# Fitting a nanobody to an acidic, aromatic surface

A surface that mixes carboxylates with aromatic rings poses an awkward chemical problem. The rings offer area to pack against, but covering them can strip water from nearby acids, which then need polar partners. The target here, a DUF6575 domain-containing protein from Bacillus, presents such a surface to a 116-residue nanobody. Everything said here about binding comes from computed structures and outcomes, not measurements.

Target sequence: MISIPIEEYLHTVTIHIFDFYDFPLFFITKSKEDKYYLHYFVEDVNKETDKWLFAEISNDERLQLVERKISTLTLLKNLLRNQRLYYLFANHVKEKLNLEQINQDSLNPDDFPENEYFVEYDYISNKKLG

Starting nanobody: QVQLVESGGGLVQPGGRLRLSCAASGFSISRAIMQWYRQSPGTERELVAAIGPRGDYTDYGDSVKGRFTISRDNAKTTVYLEMNSLKPEDTATYYCSATRHMKEYWGRGTQVTVSS

The two are predicted to dock like this:
Amino acid sequence: MISIPIEEYLHTVTIHIFDFYDFPLFFITKSKEDKYYLHYFVEDVNKETDKWLFAEISNDERLQLVERKISTLTLLKNLLRNQRLYYLFANHVKEKLNLEQINQDSLNPDDFPENEYFVEYDYISNKKLG
Amino acid sequence: QVQLVESGGGLVQPGGRLRLSCAASGFSISRAIMQWYRQSPGTERELVAAIGPRGDYTDYGDSVKGRFTISRDNAKTTVYLEMNSLKPEDTATYYCSATRHMKEYWGRGTQVTVSS
Repeated sequence: MISIPIEEYLHTVTIHIFDFYDFPLFFITKSKEDKYYLHYFVEDVNKETDKWLFAEISNDERLQLVERKISTLTLLKNLLRNQRLYYLFANHVKEKLNLEQINQDSLNPDDFPENEYFVEYDYISNKKLG
Repeated sequence: QVQLVESGGGLVQPGGRLRLSCAASGFSISRAIMQWYRQSPGTERELVAAIGPRGDYTDYGDSVKGRFTISRDNAKTTVYLEMNSLKPEDTATYYCSATRHMKEYWGRGTQVTVSS
């Protein structure tokens, strides 16, 4: 069962977009309760549903990422190790959502970045990071 | 190790057709923006075509619109360029490119020569 409230998720605001082509490929949303949600695009499963790596992250984790103190790969590995990483299956408007917790046995390693991947730009602020 | 390998180039008559393939290894292309560029000697590389991760957003250079079609097969980790109505000015080395996480990966290129 999903531990993340869908109602809270649906009322989030996008505060960072780190990768974009046609749509955000890597972004962070913030809820009214100051919770942060990481979204990292994996693939289009069909014409209706996208697969994402997904996690609630702390403000400290968000700042470490934005300040380039931690790479995307390291953050994802830490989330996986702590059982905080999910696959999110969502339609393009993110009104139909399914979450599946990831562990070492269910992870497709090709879904992770092939290198460290320190974020370099934020499309929300239009600023180069670091 | 990320690797992009182009194939399908060659010599063709004006008005002819070719299909280029770009086989990727070392990562999934499902998240990548995939592109074809071309370059003639003494010129800068120019964008020929680009296709987004979902496969439905495409962009083309003005000189090839309506004649060239980019497509992707993520299950085969391969990107294609269908080239129709080829002209001598299409003669160039064609390069496959992948963009992931703001980094660009490049193939070695394949030669296309359009000559009567």

Numbering runs sequentially along each chain, with no antibody scheme. Substitutions are always in the binder, and each variant is built on and compared with the current lead, initially the starting nanobody.

## R100K and M102K

What do two lysines do in CDR3? This variant ranks lower than the start. Binder position 100 trades a salt bridge with target E114 for one with D110, and K102 pairs with target D19, which methionine only grazed. However, binder R31 and P53 lose their packing on target L25, which may offset the new charge pair.

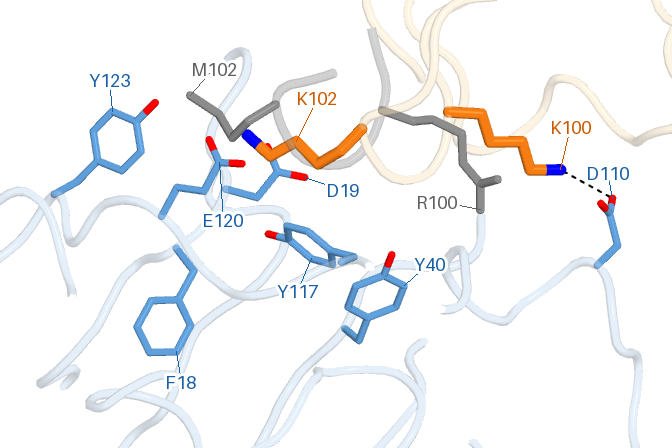
R100K and M102K near target D19, D110 and Y117, with old side chains in gray, new ones in orange and target residues in blue. In every panel, a dashed line is a polar contact in that particular model; some don't hold up in repeat predictions, and the text doesn't count them.

## I33R and Y105F

How does I33R in CDR1 fare with Y105F in CDR3? The pair underperforms badly in silico. Arginine still packs on target Y21, but puts a charge where a hydrophobic side chain sat. Phenylalanine lacks tyrosine's hydroxyl, and the hydrogen bonds to target E114 and N115 disappear. Either change could be costly.

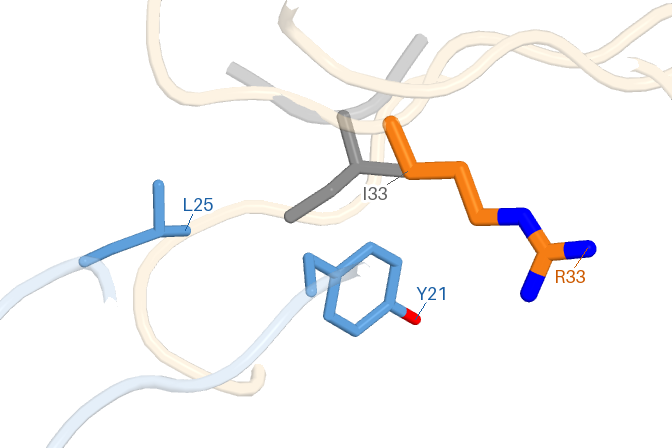
I33R beside target Y21 and L25.

## S28E and Y57F

What about S28E in CDR1 with Y57F in CDR2? The variant ranks far lower, and no reliable binding pose emerges. In the current lead, binder S28 lies at the fringe of target D110, and Y57 rests on target Y21 and D22. Charge repulsion or the missing hydroxyl might matter, but without a pose neither can be checked.

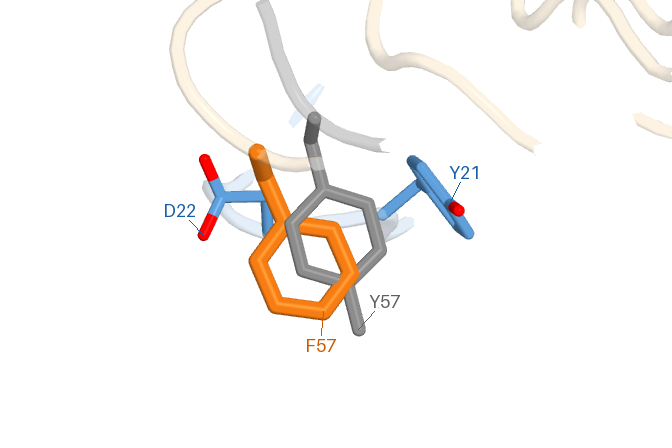
Y57F with target Y21 and D22.

## R31S and M102K

What happens when CDR1 gives up an arginine and CDR3 gains a lysine? The variant outperforms the start in silico and becomes the current lead. Binder R31 had bridged to target D19 and lain against L25, Y40 and F41. The smaller serine sits on target E43, while K102 takes over D19 and packs on Y117.

The pose shifts, letting binder S28 and S30 hydrogen-bond to target E43, and the S30 backbone bond to that of target D44. Since M102K also appeared in a lower-ranking variant, the gain plausibly depends on its company, with the shorter residue at 31 allowing CDR1 to reseat.

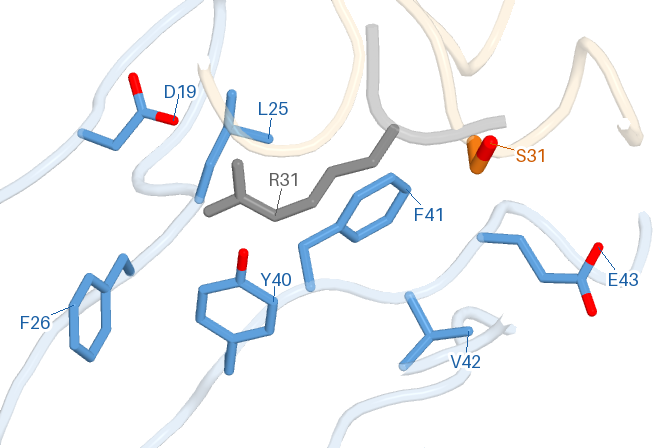
R31S among target D19, L25, Y40, F41 and E43.

## A50F and Y57D

Where do a phenylalanine and an aspartate in CDR2 leave the design? It ranks below the current lead. Binder F50 reaches target Y21, but D57 gives up tyrosine's packing on Y21 and D22, keeping a backbone hydrogen bond to the latter. Binder S30 also loses its bond to target E43. An acid beside an acid seems a poor exchange for a ring.

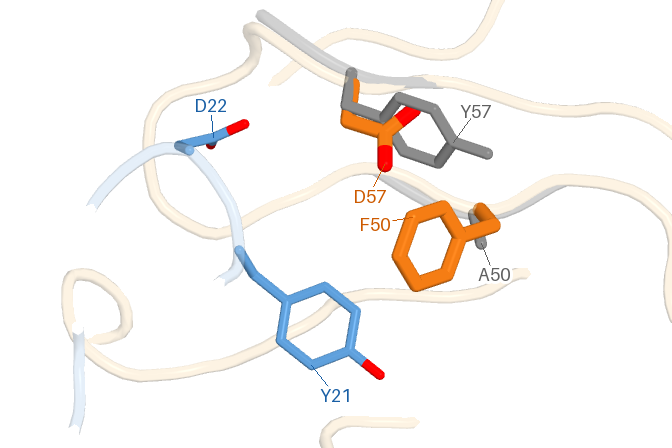
Y57D and A50F near target Y21 and D22, with the old binder laid onto the new pose.

## G52N and K102G

What follows from G52N in CDR2 and K102G in CDR3? The ranking is essentially unchanged, so neither is kept. Asparagine packs on target Y21 and hydrogen-bonds to D22, while glycine at 102 abandons target D19 and Y117. A gain in one loop may cancel a loss in the other.

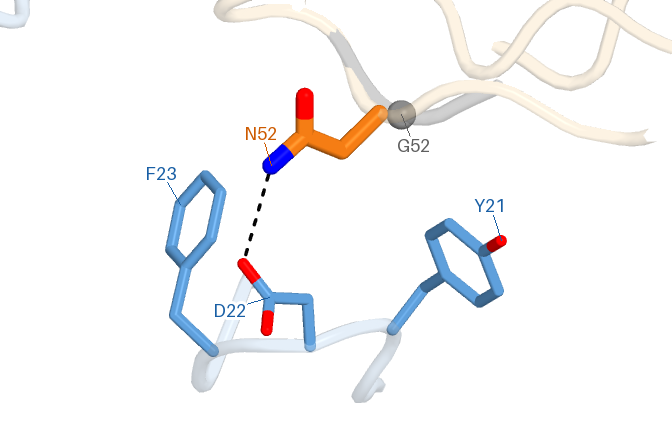
G52N beside target Y21, D22 and F23.

## G52N and K103V

And if G52N is paired with K103V in CDR3? This combination ranks higher and becomes the current lead. Binder N52 makes the same contacts, its amide suiting a spot where a ring adjoins an acid. Valine forfeits the salt bridge to target E114, but K102 remains, and binder H101 gains a hydrogen bond to target D19 and packing on L25. Together, the two G52N variants suggest that lysine is more useful at 102 than at 103.

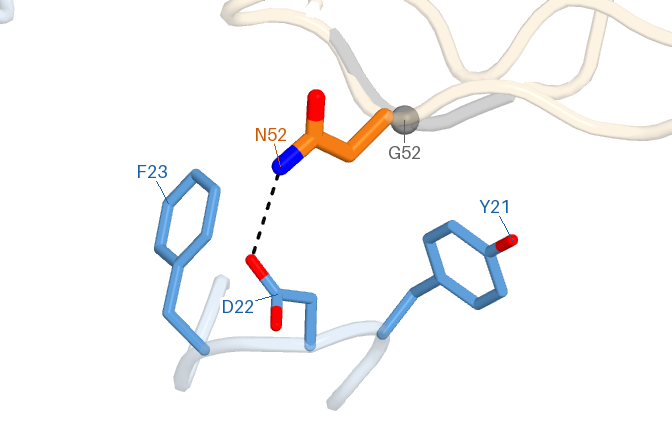
G52N with target Y21, D22 and F23.

## Y57R and Y105F

How does the design respond to Y57R with Y105F? It underperforms the current lead in silico. Binder R57 forms a salt bridge with target D22 but leaves Y21, and F105 touches target E114 without hydrogen-bonding to it. CDR1 also loses bonds to target E43 and D44. Complementary charge apparently cannot cover these losses.

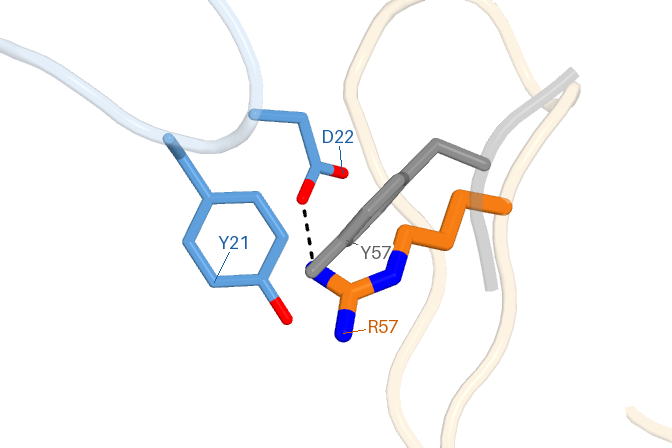
Y57R near target Y21 and D22.

## I33T and K102M

What comes of threonine at 33 and a return to methionine at 102? The result ranks lower. Binder T33 still meets target Y21, though with less hydrophobic surface. M102 packs on target F18, D19 and Y117 but offers the acid no positive charge, and binder H101 loses its bond to D19. Poorer pairing of that carboxylate may contribute.

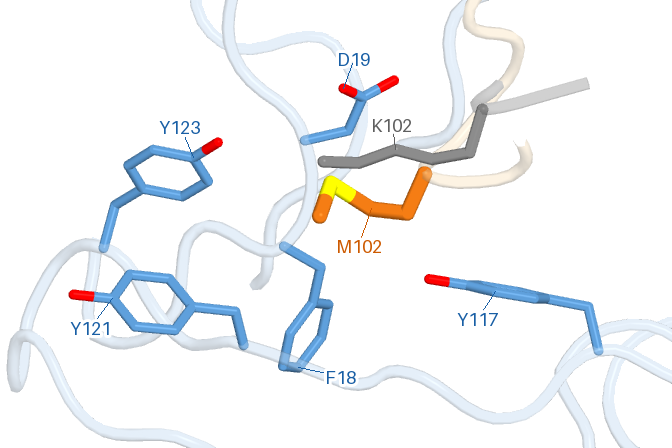
K102M among target F18, D19 and Y117.

## I29V and R100K

Do two conservative substitutions, I29V in CDR1 and R100K in CDR3, move the ranking? They do: the variant ranks higher and is now the current lead. Binder position 29 has no persistent target contact before or after. Position 100 loses its salt bridge to target E114 and its bond to the D110 backbone, while binder S30 gains a bond to the target D44 backbone. These contacts do not readily explain the improvement, and R100K has already appeared in a lower-ranking pair.

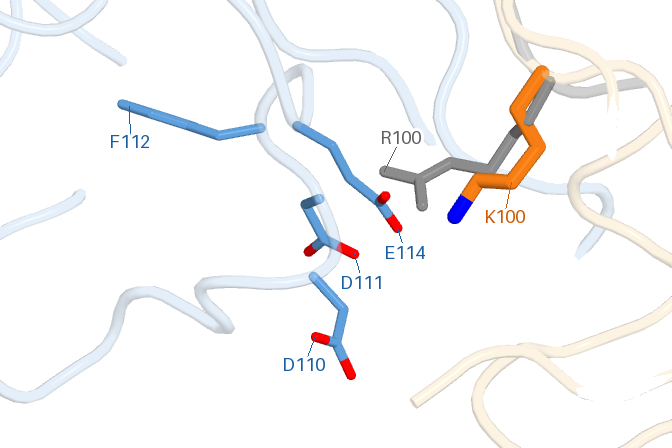
R100K near target D110 and E114.

## P53W and D56Y

What is the effect of two large aromatics in CDR2? The variant ranks far lower, with no dependable pose. In the current lead, binder P53 nestles against target F23 and F41, and D56 lies near the like-charged target D22. Removing that acid looks reasonable on paper, but tryptophan may be too bulky for proline's place or may reshape the loop.

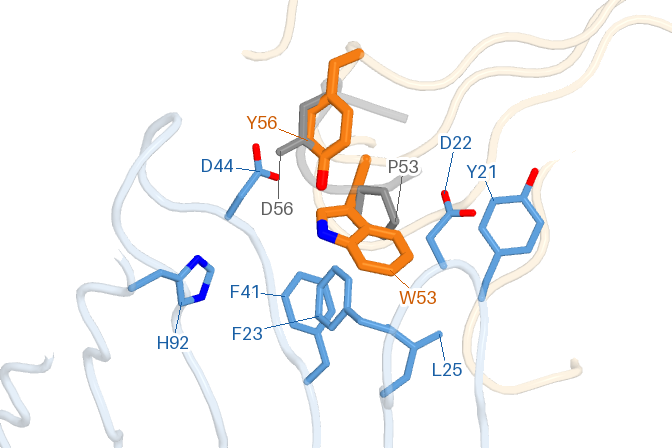
P53W and D56Y near target D22, F23 and F41.

## A50K and V103T

How do A50K in CDR2 and V103T in CDR3 compare? They rank about level with the current lead and are not carried forward. Binder K50 reaches target Y21, and T103 only brushes target E114 and N115. Both positions seem peripheral enough to tolerate these polar side chains.

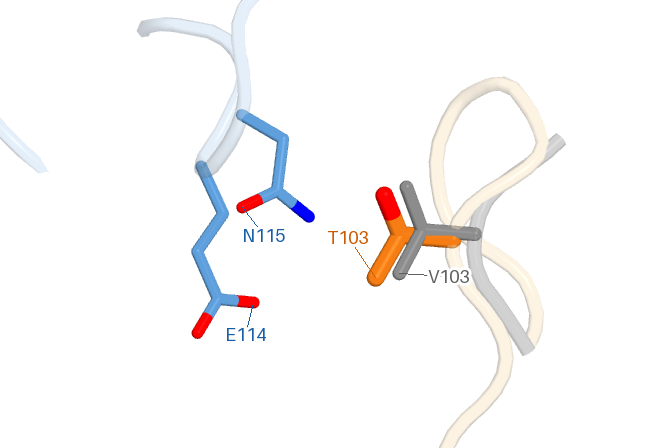
V103T beside target E114 and N115.

## S31R and K102G

What if arginine returns to 31 while 102 becomes glycine? The variant underperforms in silico. Binder R31 now forms salt bridges with target E43 and D111, but also approaches the positive target K51, and binder S28 loses its bond to E43. Glycine surrenders lysine's contacts with target Y117 and Y123 and its salt bridge to D19. The new charge pairs appear not to repay these costs.

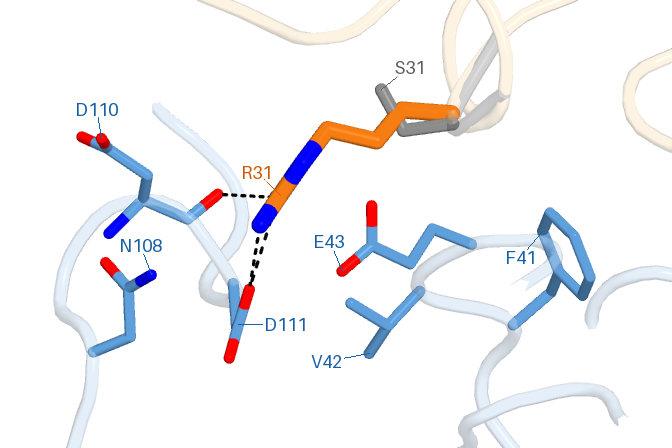
S31R near target V42, E43, D110 and D111.

## I51Y and R54K

How does CDR2 take I51Y together with R54K? The design ranks far lower. Binder Y51 makes no lasting target contact. K54 keeps the salt bridge to target D50 and packing on F23, but loses arginine's contact with D44 and H92, and binder H101 leaves target D19 and L25. Arginine's broad, flat guanidinium may matter beyond its charge, though the tyrosine could also distort the loop.

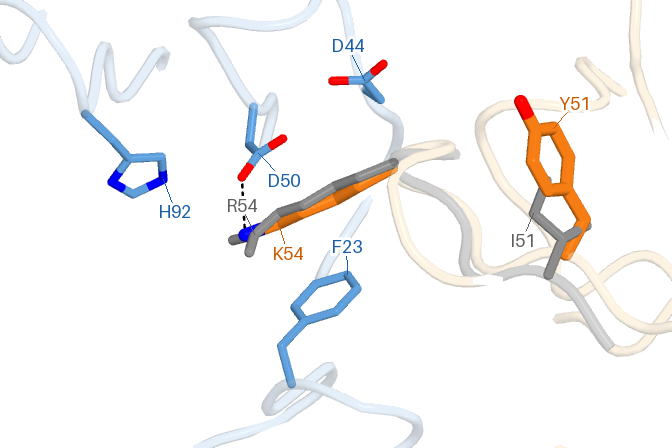
R54K and I51Y, with target F23, D44, D50 and H92.

## P53R and R54N

Can the CDR2 arginine move one place, through P53R and R54N? This variant falls far lower in the ranking, and its placement on the target is uncertain. It removes both the proline that met target F23 and F41 and the arginine that paired with target D50, so their separate costs are unknown.

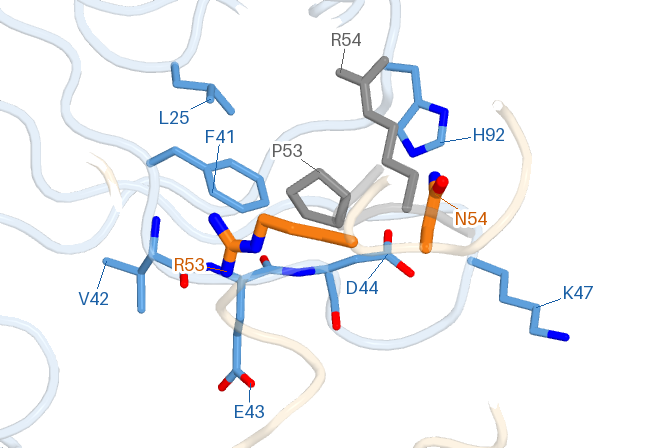
P53R and R54N near target F41, D44 and H92, with the variant laid onto the earlier design's pose.

## R54L and Y57H

What do leucine at 54 and histidine at 57 bring? They underperform the current lead by a wide margin in silico. Binder L54 preserves packing on target F23, D44 and H92 but cannot form the salt bridge to D50. H57 still meets target Y21 and adds a hydrogen bond to D22. With that packing retained, the missing charge is a plausible cause, although binder S30 also loses its bond to target E43.

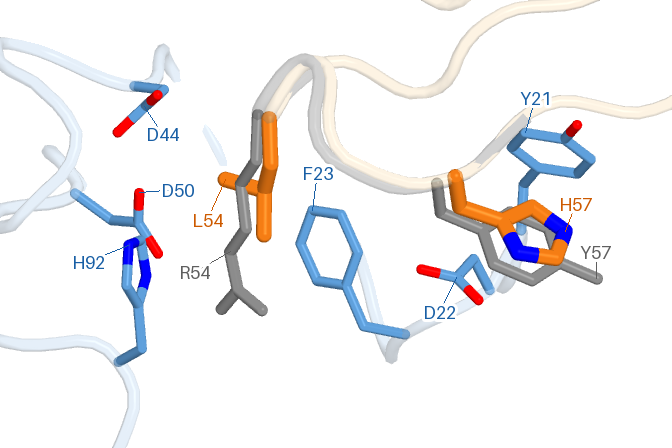
R54L and Y57H among target Y21, D22, F23 and D50.

## What this target wants

The best design carries I29V, R31S, G52N, R100K, M102K and K103V. It ranks far higher than the start, and its interface is predicted with confidence.

Final nanobody: QVQLVESGGGLVQPGGRLRLSCAASGFSVSSAIMQWYRQSPGTERELVAAINPRGDYTDYGDSVKGRFTISRDNAKTTVYLEMNSLKPEDTATYYCSATKHKVEYWGRGTQVTVSS

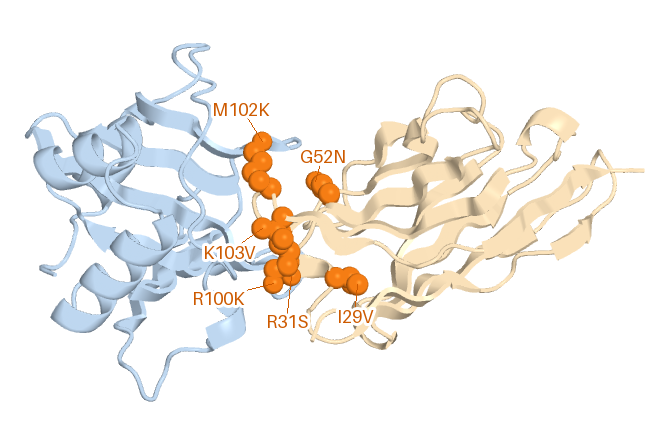
The final complex, with the target in pale blue, the binder in pale orange and side chains that differ from the start as orange spheres.

Because substitutions came in pairs, the preferences at individual positions are inferences. In CDR1, the predictions favor small serines at 28, 30 and 31 along target E43 and D44, and hydrophobic I33 against target Y21.

CDR2 looks least forgiving. The models favor an amide at 52 and tyrosine at 57 for target Y21 and D22, compact proline at 53 against F23 and F41, and arginine at 54, which both packs and pairs with target D50. Every variant that replaces P53, R54 or Y57 ranks lower.

In CDR3, they favor H101 against target D19, L25, Y40 and F41, lysine at 102 for D19 and Y117, and a tyrosine hydroxyl at 105 for target E114. Salt bridges from binder positions 100 and 103 appear dispensable.

The predictions argue against bulk at 53, acids facing the target's acids, and arginines added simply because the surface is negative. They favor side chains that fit against the rings while giving the neighboring carboxylates a polar partner.